# Substitutions in a nanobody against a Variovorax polyhydroxyalkanoic acid system protein

The binder covers a surface formed by the target's β-strands and its N-terminal tail, where hydrophobic side chains lie among charged ones. The target is a polyhydroxyalkanoic acid system protein from an unclassified Variovorax, possibly just one domain of it, and the binder is a 121-residue nanobody.

Target sequence: MPAREIKEIDASKSKVAACLAGKLKETSYEVTTREDSVTLRSGAITLRVFDLEESTHGTLVTVYVASAFHITQSKNMLDECQAQLEGGK

Starting nanobody: QVQLVESGGGLVQAGGSLRLSCAASGFTSGINVMAWYRQAPGKEREWVAAIITGDGDTRYADSVKGRFTISRDNAKNTVYLQMNSLKPEDTAVYYCNVPKAISADRRKRYWGQGTQVTVSA

Predicted complex (target, then binder):
């Protein structure tokens, strides 16, 4: 499953993970949150992985998606979480 | 064997320019993201820039925006980092990186050996 996006967000891994997981909870799919990832699955099929790495300026997020149709949604989710977390939340 | 080889580092005066290259080989699947990181003496490794091969989009750390440009040769698994208006604080070992998902729960980052960039005042 290829990496399709990378973005740095000026917030902790736990805050970034919580924001992404919260936005994904609207789906009927399974959301698994770990220390360094947020994963969206349908049974045995992994649909998206947000890999979280601590960086000097916050959290570097690398996004893996199975389908090109989800790339734009994933980019929008990262932009929304960046605005929410860096906007003084 | 997976291999990333950086080149193009050296000593340059402040205000100067360098162009780094990273050649990737041994990857059995395609490479969709390639990145540059750097590590200065006594500091943690930090992300610098990335290129997304599907649409050619680029991403930069705030500290290098407007000065550094990442690009890729589409005919090769080679990326470049053009570094202009270099400052002493850009002195570091620069590393090429390829992120891959091995499984749903495992990601691995492939690293080169690094190339030294030294910017004198």

All structures and outcomes here come from computer prediction, and none is measured. Residues are numbered sequentially along each chain, without an antibody numbering scheme. Each trial modifies the current lead, the best design so far, and is compared with it.

## Trial 1: I52Y/D105E/R107I

Q: What does I52Y/D105E/R107I do to the starting design?

A: The variant ranks lower and is dropped. In the lead, CDR2 residue I52 rests against target E5, while in CDR3, D105 forms a salt bridge with target R34, and R107 pairs with target D51 and lies against V49 and Y64. Isoleucine cannot replace that charge pairing, a plausible cost. However, the variant has no reliable modelled pose, and no single substitution can be blamed.

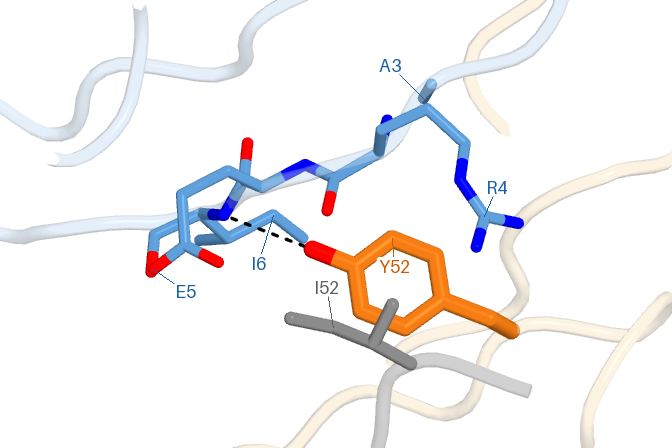
I52Y beside target A3, R4, E5 and I6, with the old side chain in gray, the new one in orange and target residues in blue. Throughout, dashed lines are the polar contacts of just the one model drawn; the text goes by what most predictions agree on, which may be fewer bonds.

## Trial 2: N32V/D55W

Q: How does N32V/D55W fare?

A: It is predicted to bind more weakly, so the lead stays. Binder N32, in CDR1, sits against target P2, and D55, in CDR2, only grazes target K75. Both polar side chains become hydrophobic, and tryptophan adds considerable bulk. The model cannot place this variant with confidence, leaving the cause open.

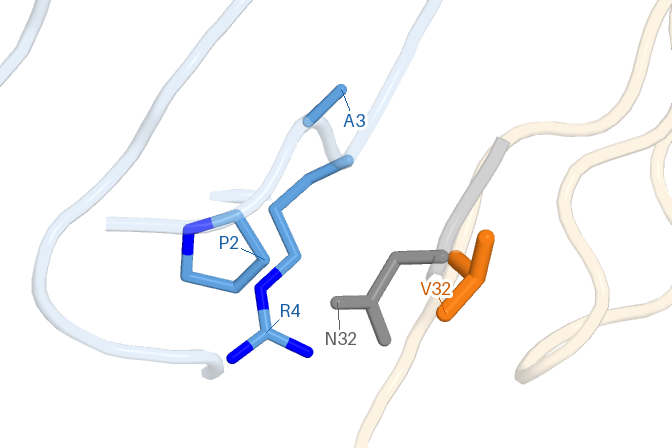
N32V with target P2, A3 and R4.

## Trial 3: R59F/R107E

Q: What follows from R59F/R107E?

A: The predicted effect is negative, and the pair is discarded. Binder R59, in CDR2, forms a salt bridge with target E5 and leans on I6, though it also lies near the like-charged K75. Phenylalanine removes its charge, while R107E puts an acid where the lead faces target D51. Either could hurt, but no dependable pose emerges to confirm it.

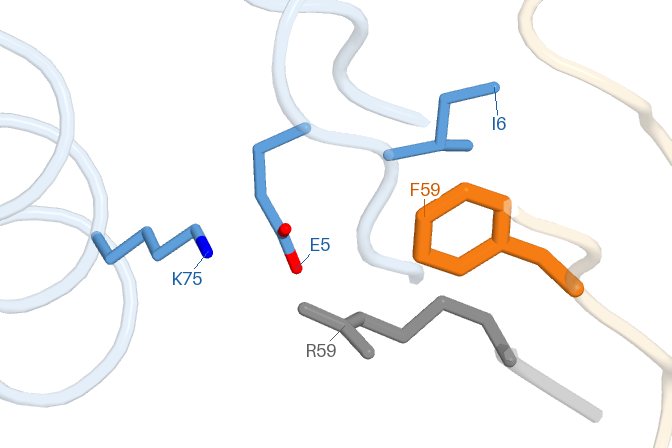
R59F with target E5, I6 and K75.

## Trial 4: D105E

Q: What happens with D105E alone?

A: The design ranks about the same, and D105 is retained. The longer glutamate preserves the salt bridge to target R34. Binder P99 gains contact with target A3, and binder A101 makes a backbone hydrogen bond with target M1, without a net benefit. This suggests that the loss in trial 1 involves I52Y or R107I.

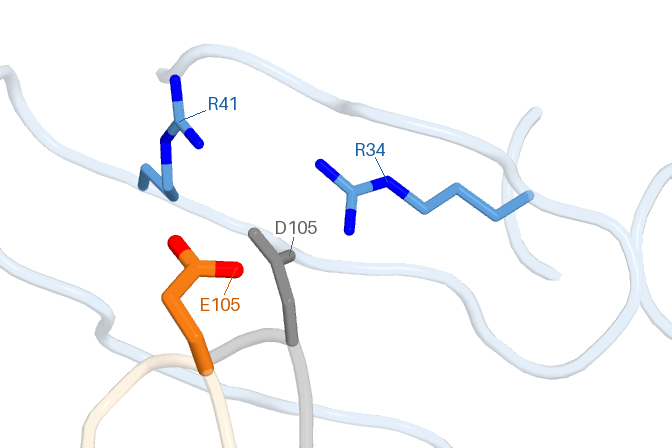
D105E with target R34 and R41.

## Trial 5: I52F

Q: How does I52F compare with the lead?

A: Predicted binding is essentially unchanged, so the lead stands. Where isoleucine touches target E5, phenylalanine spreads across A3, R4, E5 and I6. Binder W47 also reaches target I6, and binder I102 reaches Y64. However, binder A101 and R107 leave Y64, and binder D57 loses its salt bridge with target K75. The gains and losses may cancel.

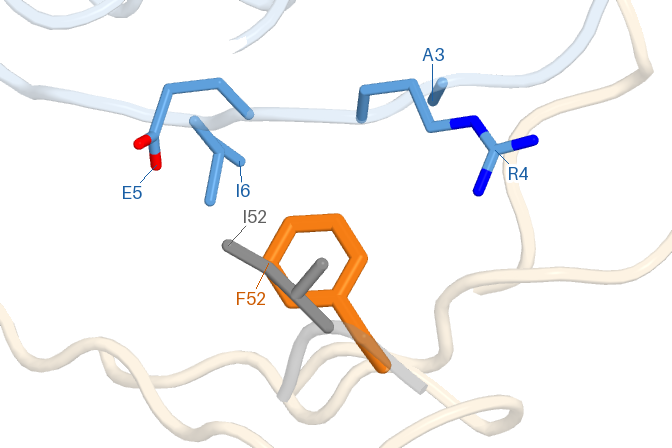
I52F with target A3, R4, E5 and I6.

## Trial 6: N32S/K100P/A101V

Q: Where does N32S/K100P/A101V rank?

A: It ranks lower and is set aside. In the lead, N32 meets target P2, while CDR3 residues K100 and A101 respectively brush and press against target Y64. Proline followed by a β-branched valine could restrict the shape of CDR3, but with no trustworthy pose, that remains conjecture and N32S may also contribute.

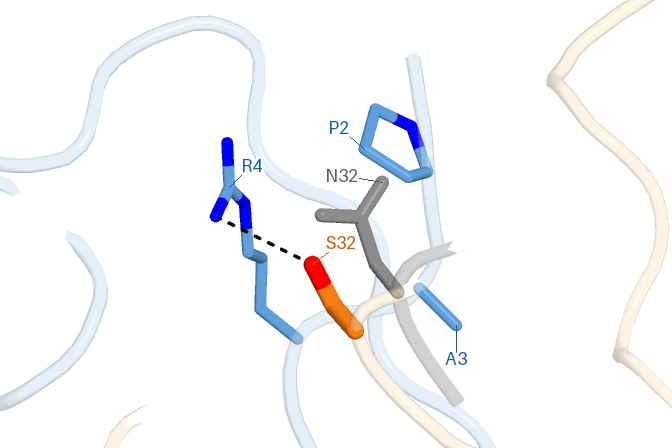
N32S with target P2, A3 and R4.

## Trial 7: N32L/D55E/R109S

Q: What is the effect of N32L/D55E/R109S?

A: The modelled interaction gets weaker, and the lead is kept. Besides altering the residues next to target P2 and K75, this trial removes CDR3 residue R109, which forms salt bridges with target D51 and E53 and a hydrogen bond with T62. Serine is too short and lacks the charge to do the same. That makes R109S a suspect, although the variant's pose is uncertain and the substitutions are not separated.

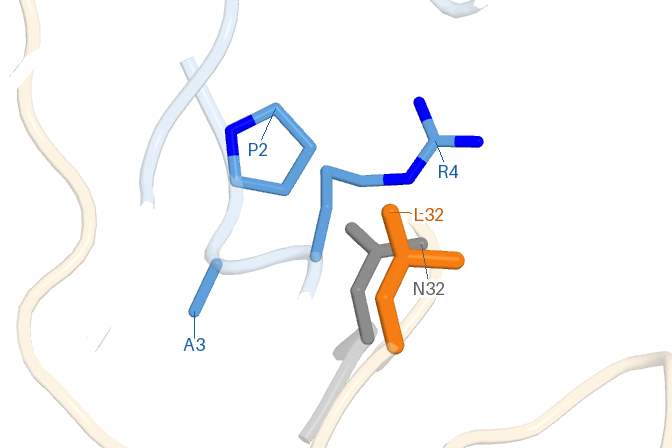
N32L with target P2, A3 and R4.

## Trial 8: D55G/R109Y

Q: What comes of D55G/R109Y?

A: This pair is expected to reduce affinity and is not kept. Binder D55 has only a glancing contact with target K75 to lose, whereas tyrosine at 109 cannot reproduce arginine's salt bridges to target D51 and E53. Again no convincing pose is found. Together with trial 7, this suggests that the acidic patch favors a positive partner, though glycine could also loosen CDR2.

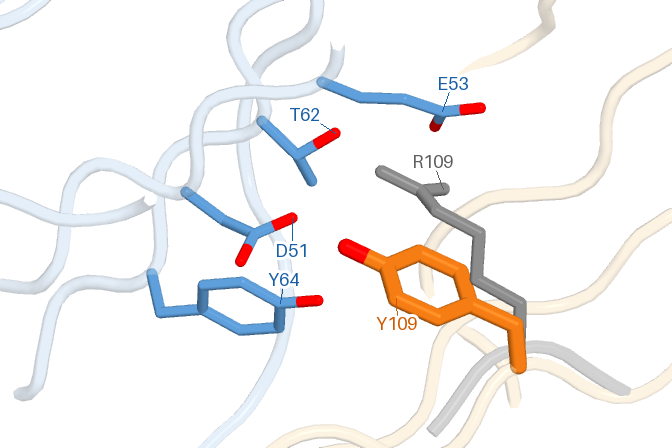
R109Y with target D51, E53, T62 and Y64, the variant being laid onto the earlier design's pose.

## Trial 9: P99I

Q: What does P99I do?

A: The variant is predicted to bind far more tightly and becomes the current lead. Proline, in CDR3, rests on target T62, yet its replacement only skims Y64, so direct contact does not explain the gain.

Elsewhere, binder N32 now meets target Y64, W47 meets I6, and I52 meets A3. Binder V33 and A50 lose their packing on target A3 and I6, respectively, and the salt bridge from binder D57 to target K75 disappears. Removing proline's backbone constraint may let the loops settle differently.

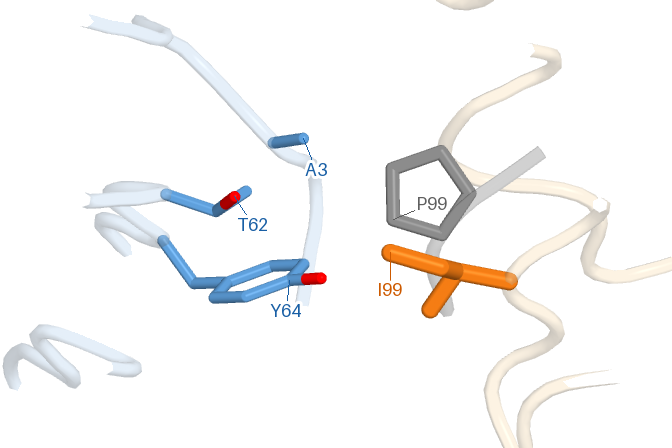
P99I with target A3, T62 and Y64.

## Trial 10: N32I

Q: How does the new lead respond to N32I?

A: The predicted effect is negative, so N32 stays. Isoleucine lies against target Y64 just as asparagine does, but binder I52 loses contact with target E5. Branching close to the backbone may fit poorly here and shift the neighboring loop.

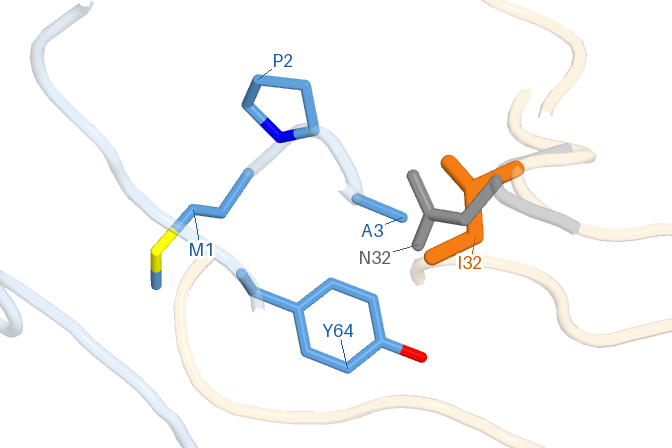
N32I with target M1, P2, A3 and Y64.

## Trial 11: N32L/A104P

Q: What results from N32L/A104P?

A: The modelled interaction gets stronger, and both substitutions carry forward. Leucine keeps the contact with target Y64, offering the ring a hydrophobic partner that branches farther from the backbone than isoleucine does. In CDR3, P104 is as marginal a neighbor of target M1 as alanine is, but may stiffen the loop. The contacts are essentially the same, and neither substitution can take sole credit. N32L also appears in the lower-ranked trial 7, so context appears to matter.

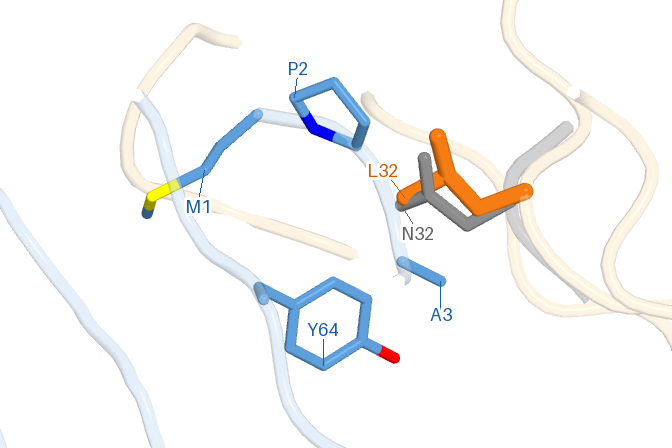
N32L with target M1, P2, A3 and Y64.

## Trial 12: I52L/G54A/D55E

Q: How does CDR2 take I52L/G54A/D55E?

A: The set is expected to enhance affinity and gives the next lead. L52 keeps isoleucine's contacts with target A3, E5 and I6 and adds R4. Neither G54 nor D55 touches the target steadily, but A54 now brushes P2, A3 and R4, and the longer E55 forms a salt bridge with R4. Binder E46 gains a hydrogen bond to target T56, while binder V33 loses its packing on I6. A closer fit to the N-terminal strand plausibly explains the gain, which belongs to the group as a whole.

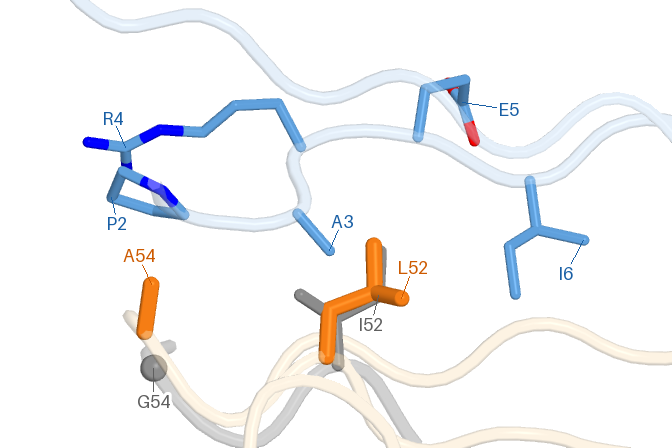
I52L and G54A with target P2, A3, R4, E5 and I6.

## Trial 13: D105Q

Q: What is the result of D105Q?

A: The ranking holds about level, and the lead is unchanged. In this lead, D105 pairs with target R41 and hydrogen bonds to T46. Glutamine gives up the salt bridge, but still bonds to T46, packs against it and adds a hydrogen bond to the backbone of target A44. The bond from binder E46 to target T56 is lost. Neutral polar contacts seem able to stand in for charge here.

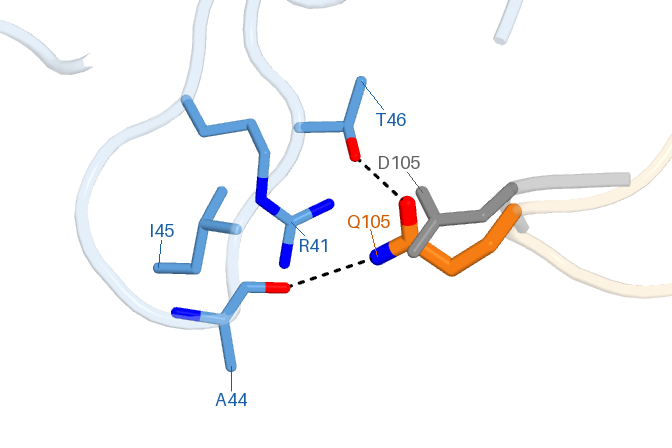
D105Q with target R41, A44, I45 and T46.

## Trial 14: R59L

Q: How does R59L turn out?

A: It is predicted to bind more weakly, so R59 remains. Leucine packs against target I6 and removes the like-charge encounter with K75, but forfeits the salt bridge to E5. Binder E46 also loses its bond to target T56, as it does at no evident cost in trial 13. The E5 pairing is therefore the likelier loss, consistent with trial 3.

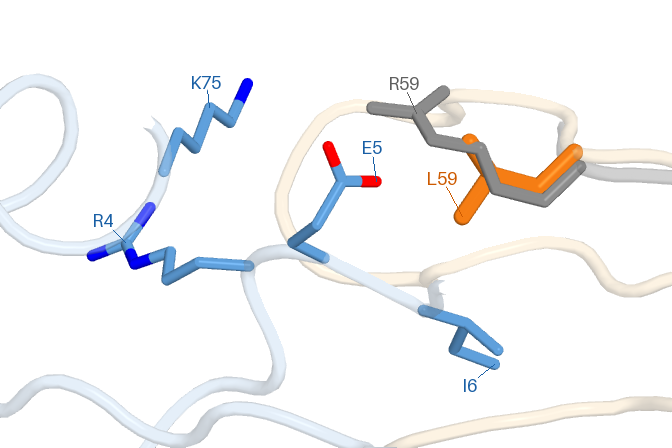
R59L with target R4, E5, I6 and K75.

## Trial 15: L32I/R107P

Q: What does L32I/R107P do to the lead?

A: The design ranks far lower and is dropped. Binder L32 and R107 both lie against target Y64 in the lead, and R107 also pairs with target D51. Proline removes that charge and constrains CDR3, while isoleucine at 32 already fares poorly in trial 10. Both may contribute, but the variant lacks a credible pose.

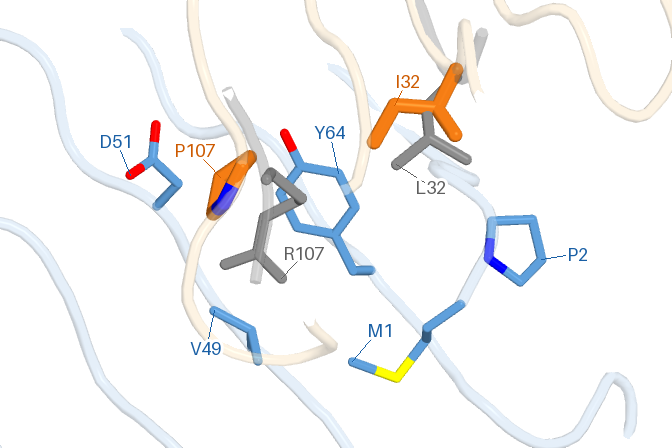
L32I and R107P with target M1, P2, V49, D51 and Y64.

## Trial 16: V33Y

Q: What is the outcome of V33Y?

A: The modelled interaction gets much weaker, and V33 is kept. This CDR1 valine lightly touches target A3, I6, T62 and Y64. Tyrosine presses against I6 and T62, while binder L52 loses its contact with I6. The large ring may crowd the interface and displace existing packing.

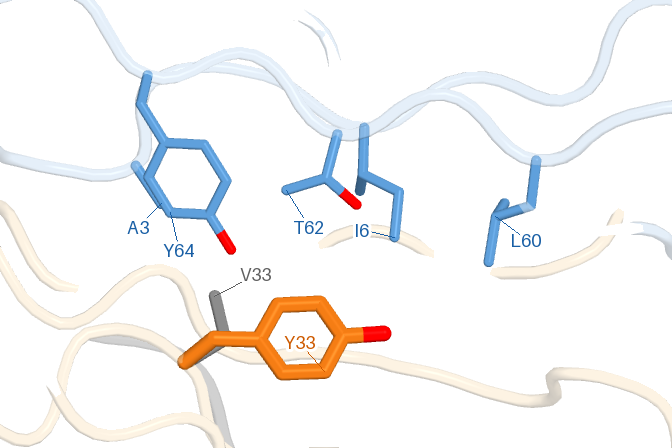
V33Y with target A3, I6, L60, T62 and Y64.

## The final design

The best design overall comes from trial 12 and carries N32L/I52L/G54A/D55E/P99I/A104P. It ranks far higher than the start, and its interface is predicted with confidence.

Final nanobody: QVQLVESGGGLVQAGGSLRLSCAASGFTSGILVMAWYRQAPGKEREWVAAILTAEGDTRYADSVKGRFTISRDNAKNTVYLQMNSLKPEDTAVYYCNVIKAISPDRRKRYWGQGTQVTVSA

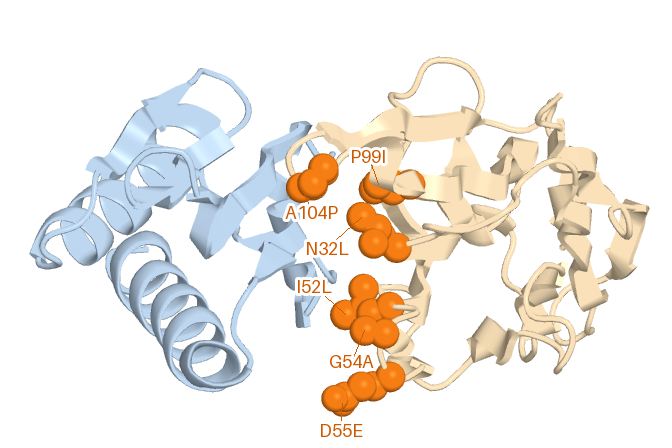
The whole final complex, with the target in pale blue, the binder in pale orange and side chains that differ from the start as orange spheres.

## What this target wants from a binder

The predictions favor hydrophobic packing flanked by matched charges. Binder L32 covers target Y64, L52 lies along A3 to I6, and framework W47 covers I6, E8 and L60. Isoleucine in place of proline at binder position 99 gives the clearest single gain, probably through loop shape. A54 and P104 are favored only as members of their groups.

Among the charges, the predictions favor binder R59 opposite target E5, R107 opposite D51, R109 opposite E53, and E55 opposite R4. Only R59 is tested alone, so the others are less certain. Framework Y37 and E46, both untested, hydrogen bond to target E53 and T56. Binder position 105 tolerates aspartate, glutamate or glutamine in the leads where each is tried.

The predictions argue against removing those arginines, placing isoleucine at binder position 32, or putting a bulky ring at 33. Extra contact from a larger side chain brings no predicted benefit in these trials when existing packing is lost in exchange.